Q: The target is a DUF3303 domain-containing protein from Archaea.

Target sequence: MDMTLAFLVFYKIRALSNQEKEDAKREWEDFKAKLPSDMRIIGEYEHAWGSDYNGVFILETDNMSSFLSWWPKFRDLTRWYVTETRTITCTKA

Starting minibinder: QKAKEIILSILEAMMDYAYKEGLYENEDYAIFIDKLKKLVNKYDGDDFDFDFDEDVFDDADDEDYDLLQLMIEILRDIKEFLSQ

Co-folded model of the target and the binder:
């Protein structure tokens, strides 16, 4: 039975220069443009005060295999500035 | 029950991915795949028999372990949920 999963990806980033922030944003936007058609980013939020994480994005999919295939590519792209992730698996209410 | 269907779907997706990508032939995944297979065969909606030693990662930031770490994280969260 197909069902929609949501992955809440919390992340920590190291301190970045202005140029590094610009580079990271460009890389992320280009990477998002290549997101598989069965996955979508519902929201992106920064400055998660009250937690150890700097931000979170929410990714929904009906196909978990696409998320599993996507994850290493995401980590390869962001490892140079994302120092930690915590992923919470949810279903859509 | 809905939770059981969701969990089985996740387990099936992990097994299908492991087979498609040949992870059962990858030494880094050997222990995990063995445990995952046993979990899938044994899980009946109640007992979630999954335990994995995180200390197997000598280098916590090793890029070769990104997917393995994610899958373990998901399964541990499921186990914790079911232990309520």
């Amino acid at each position: 039975m197909d069902m929609t999963l949501a992955f809440l990806v919390f992340y920590k980033i190291r301190a970045l220069s202005n140029q590094e922030k610009e580079d990271a944003k460009r890389e992320w936007e280009d990477f998002k443009a290549k997101l598989p058609s069965d996955m979508r980013i519902i929201g992106e939020y920064e400055h998660a005060w009250g937690s150890d994480y700097n931000g979170v994005f929410i990714l929904e999919t009906d196909n978990m295999s696409s998320f599993l295939s996507w994850w290493p590519k995401f980590r390869d792209l962001t490892r140079w500035y994302v120092t930690e992730t915590r992923t919470i698996t949810c279903t859509k209410a | 029950q809905k939770a059981k269907e969701i969990i089985l779907s996740i387990l099936e997706a992990m097994m299908d991915y492991a087979y498609k990508e040949g992870l059962y032939e990858n030494e880094d995944y050997a222990i995990f795949i063995d445990k995952l297979k046993k979990l899938v065969n044994k899980y009946d909606g109640d007992d979630f028999d999954f335990d994995f030693d995180e200390d197997v990662f000598d280098d916590a930031d090793d890029e070769d372990y990104d997917l393995l770490q994610l899958m373990i994280e998901i399964l541990r969260d499921i186990k914790e949920f079911l232990s309520q």

A: All structures and outcomes here are computed predictions, with no laboratory measurement behind them.

Q: What does E5D/Y17G/E73G do to the binder?

A: In helix 1, E5 has no steady target contact and Y17 rests on target L68 and S69. In helix 3, E73 forms a salt bridge with target R86 and a hydrogen bond to the backbone of target T87. The round is predicted to weaken binding greatly, so the starting design remains the template, the best so far. Both glycines only graze the target, and binder I10 loses target M64. Removing two interface side chains probably explains the drop.

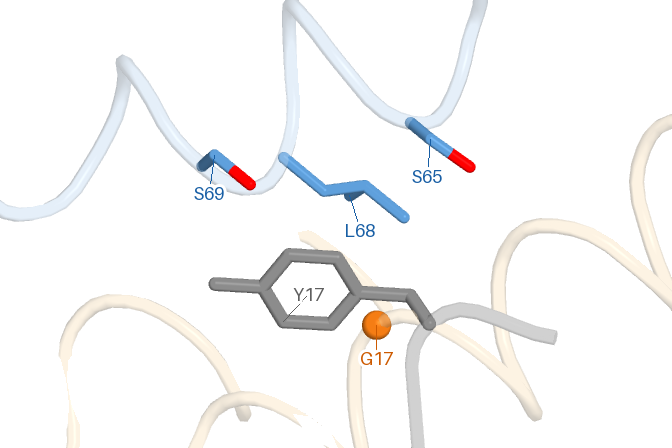
Y17G beside target S65, L68 and S69, with the old side chain gray, the new residue orange and the target blue. In every panel, a dashed line is a polar contact in that particular model; the text follows the consensus of the predictions, so the two can differ.

Q: And A13W/M14I/L70M?

A: A13 and M14 in helix 1 touch target M64, while L70 in helix 3 sits against target F67, W71 and T87. Predicted binding is about unchanged, and the template stays. The new residues keep those partners, and W13 also reaches target M3 and L5. Binder Y17 gains a hydrogen bond to target S69, but binder D66 loses one to target W71, so gains and losses may cancel.

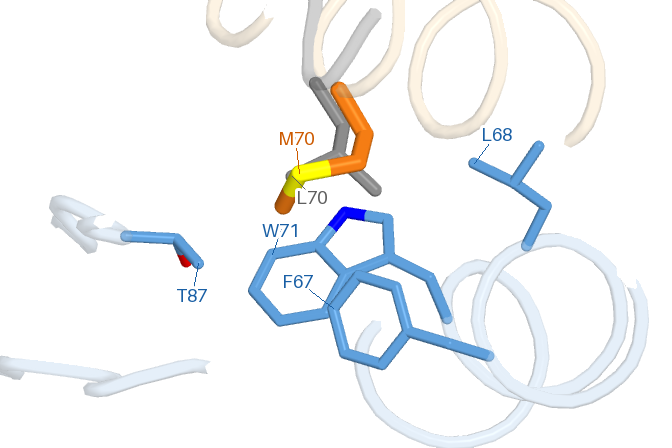
L70M with target F67, L68, W71 and T87.

Q: How does I10N/D61Q/E73L fare?

A: I10 in helix 1 touches target M64, loop residue D61 has no steady partner, and E73 holds target R86 and T87. The variant is far inferior by the score. It has no reliable pose, but losing both nonpolar packing and a charge pair is a plausible cause.

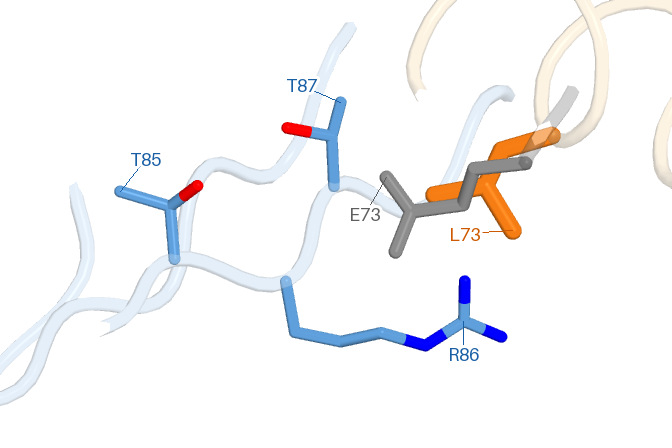
E73L with target T85, R86 and T87.

Q: What about A13I/E73I/D77E?

A: A13 meets target M64, and both E73 and its helix 3 neighbor D77 pair with target R86. These substitutions are predicted to destabilize the complex severely. The binder's placement is uncertain, though isoleucine cannot replace the salt bridge of E73, which may contribute.

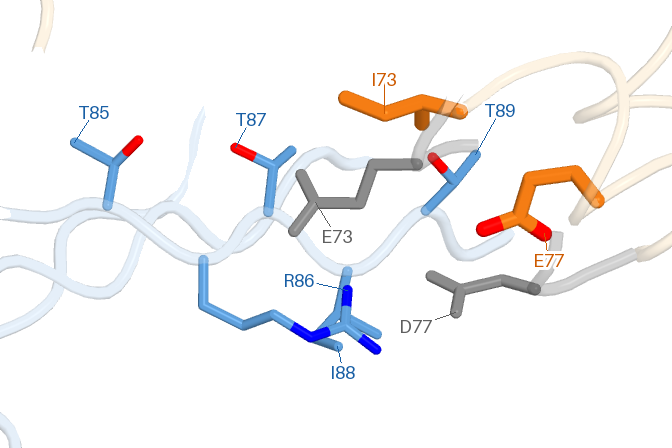
E73I/D77E overlaid on the template's pose, near target R86 and T87.

Q: What happens with L70F/I74V/D77E?

A: L70 contacts target F67, W71 and T87, I74 brushes target F7, M64 and T89, and D77 pairs with target R86. The round is predicted to impair binding sharply. F70 adds target F7 and L68, yet both salt bridges to target R86 vanish and binder M14 leaves target M64. Extra aromatic packing apparently cannot make up for these losses.

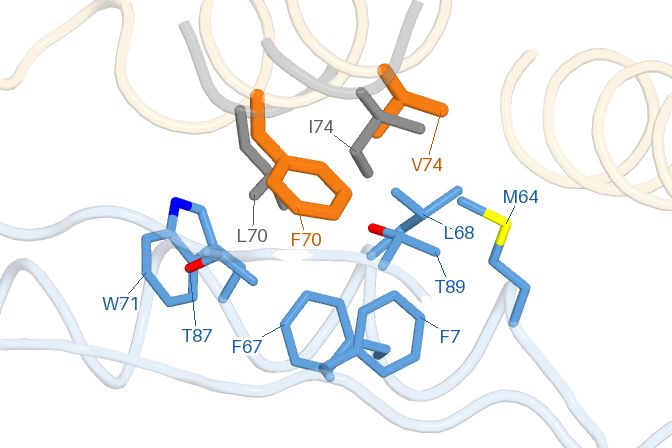
L70F/I74V with target F7, M64, F67, L68, W71, T87 and T89.

Q: And E5I/I10M/M71I?

A: E5 lacks a steady partner, I10 lies on target M64, and M71 in helix 3 skims target L68. This design is far inferior to the template by the score. No dependable pose emerges, so contacts cannot explain why.

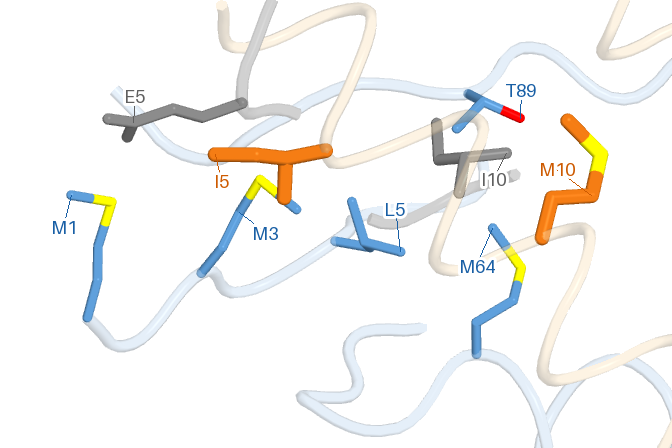
I10M/E5I with target M1, M3, L5, M64 and T89.

Q: What comes of I6S/Y17P/E63M?

A: I6 in helix 1 touches target M3 and T91, and Y17 touches target L68 and S69. E63 in helix 3 lies against target R79, near the like charge of target D76. The set is predicted to weaken binding greatly. The new contacts are uncertain, but proline may distort helix 1, and serine offers little nonpolar surface.

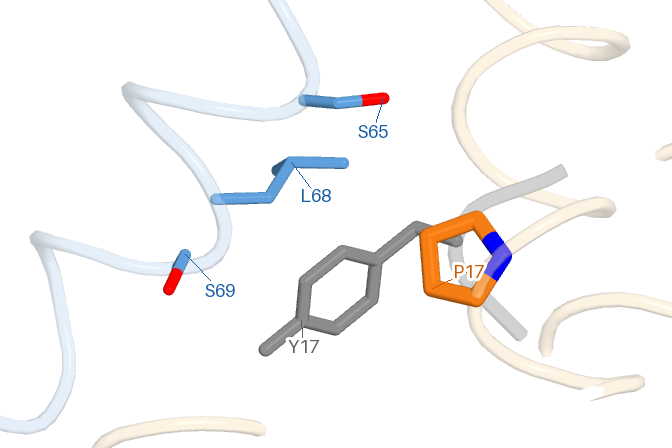
Y17P overlaid on the template's pose, near target S65, L68 and S69.

Q: How about A13V/L70F/I74R?

A: A13 touches target M64, L70 meets target F67, W71 and T87, and I74 grazes target F7, M64 and T89. The round is predicted to destabilize the complex markedly. The binder cannot be placed with confidence. A bulkier ring and a new charge beside a largely nonpolar patch could both be unfavorable.

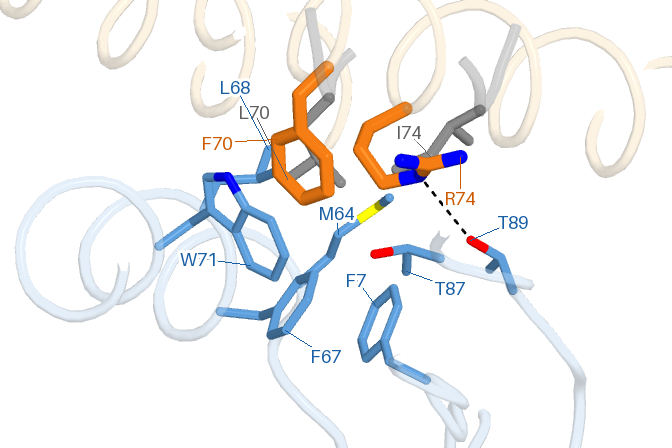
L70F/I74R with target F7, M64, F67, W71, T87 and T89.

Q: And A13F/Y17F/I74A?

A: A13 rests on target M64 and Y17 on target L68 and S69, while I74 makes only glancing contacts. The result is far inferior by the score, with no trustworthy pose to explain it. Bulk at binder position 13 is a doubtful culprit, since tryptophan fits there in another combination.

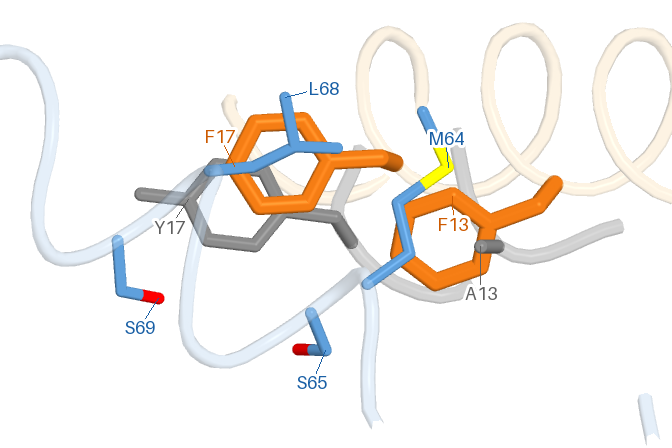
A13F/Y17F with target M64, S65, L68 and S69.

Q: What does I6V/L67W/E73L do?

A: I6 contacts target M3 and T91, L67 in helix 3 contacts target L68, and E73 holds target R86 and T87. Together the substitutions are predicted to impair binding heavily. The pose is unresolved, leaving the lost acid and the large tryptophan as suspects.

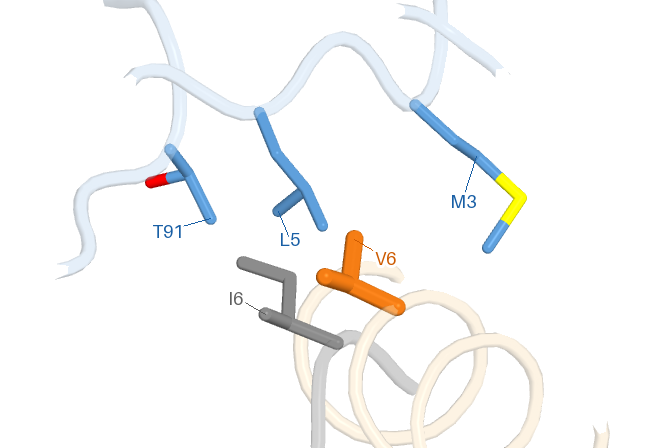
I6V with target M3, L5 and T91.

Q: And I6V/D66S/L67F?

A: I6 and L67 have the partners just described. D66 in helix 3 makes a backbone hydrogen bond with target W71, touches target R75 and pairs with target R79, close to target D76. The variant is predicted to weaken binding substantially. V6 keeps its partners and F67 adds target W71 and P72, but S66 loses the salt bridge and binder M14 leaves target M64. Those losses may outweigh the added packing and reduced charge repulsion.

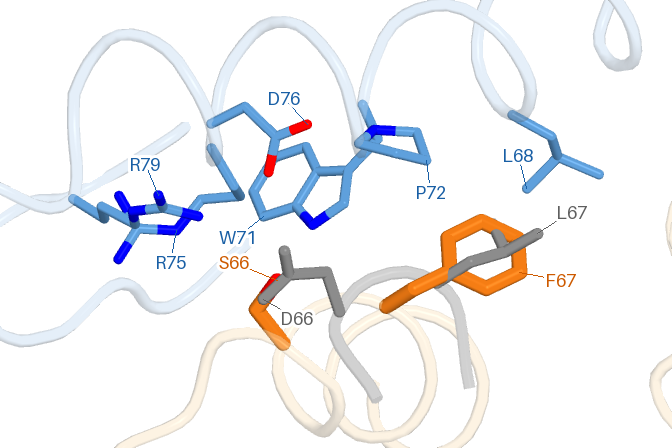
D66S/L67F with target L68, W71, P72, R75, D76 and R79.

Q: How does L67W/L70V/E73P turn out?

A: Along helix 3, L67 touches target L68, L70 touches target F67, W71 and T87, and E73 engages target R86 and T87. The design is far inferior by the score. Its placement is unreliable, but proline removes the acid and may bend the helix just as both leucine sites change shape.

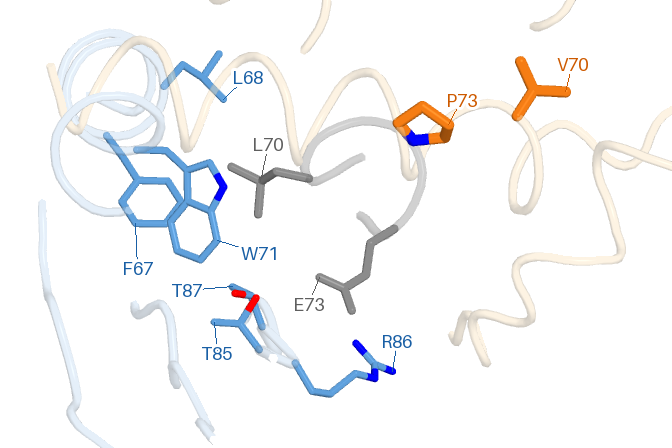
L70V/E73P overlaid on the template's pose, near target F67, W71, R86 and T87.

Q: What about I6V/S9A/D46K?

A: I6 touches target M3 and T91, while S9 in helix 1 and D46 in a loop have no steady partners. The round is predicted to improve binding, and this variant becomes the template. V6 retains its contacts, A9 settles against target M1 and M3, and K46 stays unengaged. Alanine favors helices and plausibly suits these methionines better than serine, though its effect is not isolated.

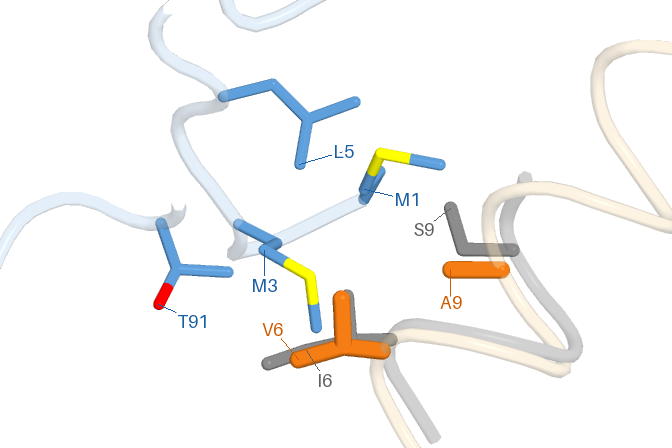
I6V/S9A with target M1, M3, L5 and T91.

Q: And K2R/E21H/E27P?

A: K2 and E21 in helix 1 and E27 in helix 2 make no steady target contact. The variant is about level by the score and is not carried forward. Only H21 reaches the target, grazing its S69, which fits the lack of change.

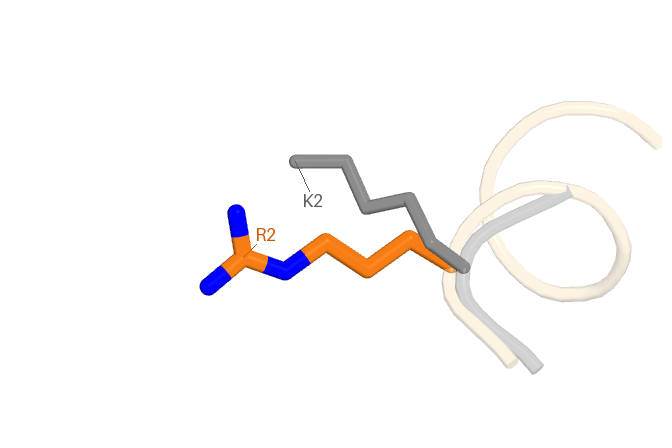
K2R, with no target residue near enough to draw.

Q: What happens with A13D/M71S/E73D?

A: A13 touches target M64, M71 skims target L68, and E73 holds target R86 and T87. The set is predicted to destabilize the complex greatly. Without a reliable pose the reasons are tentative: D13 puts charge beside a methionine, and D73 may be too short for glutamate's contacts.

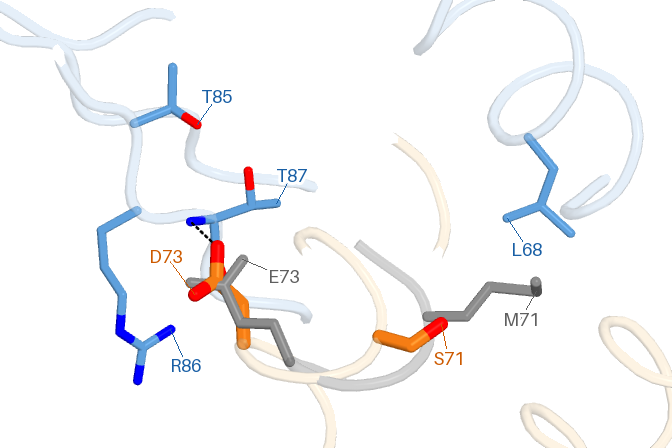
E73D/M71S with target L68, T85, R86 and T87.

Q: And K2R/A18I/Y65R?

A: K2 and A18 in helix 1 and Y65 in helix 3 have no steady target partners. The round is predicted to strengthen binding and supplies the new template. R2 just brushes target T91, and I18 and R65 make no steady contact. Elsewhere, binder D62 gains a salt bridge with target R79, and binder E63 reaches target P72. The benefit may be indirect, perhaps through a small adjustment of helix 3.

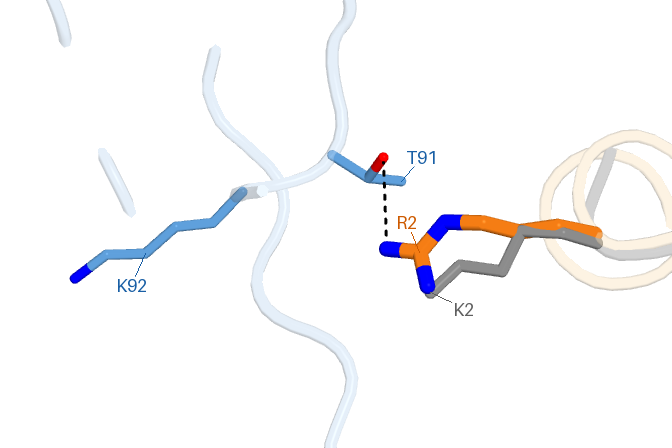
K2R with target T91 and K92.

Q: Which design is best overall?

A: The one carrying K2R/I6V/S9A/A18I/D46K/Y65R, which is superior to the start by the score and has a confidently predicted interface.

Final sequence: QRAKEVILAILEAMMDYIYKEGLYENEDYAIFIDKLKKLVNKYDGKDFDFDFDEDVFDDADDEDRDLLQLMIEILRDIKEFLSQ

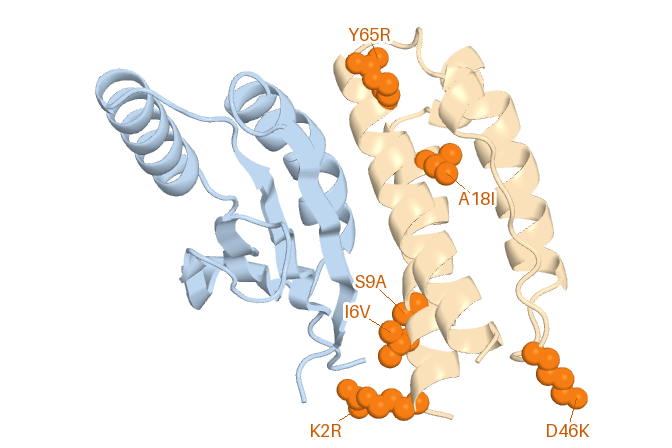
The final complex, with the target pale blue, the binder pale orange and the side chains that differ from the start as orange spheres.

Q: What does this target want from a binder?

A: The predictions favor a nonpolar face on two helices, flanked by acids. On binder helix 1, compact V6 and A9 meet target M3, hydrophobic I10, A13 and M14 surround target M64, and Y17 lays its ring across target S65, L68 and S69. On helix 3, leucines at 67 and 70 cover target L68, F67 and W71. Binder D62 and D66 pair with target R79, while binder E73 and D77 pair with target R86.

Every round replacing binder I10, Y17, L67, E73 or I74 fares much worse, although the substitutions always come in groups, so individual blame is uncertain. The predictions favor keeping the central packing and salt bridges while making changes at the edges. They disfavor combinations that remove the paired acids, put charge into the nonpolar patch, or place glycine or proline in the contacting helices.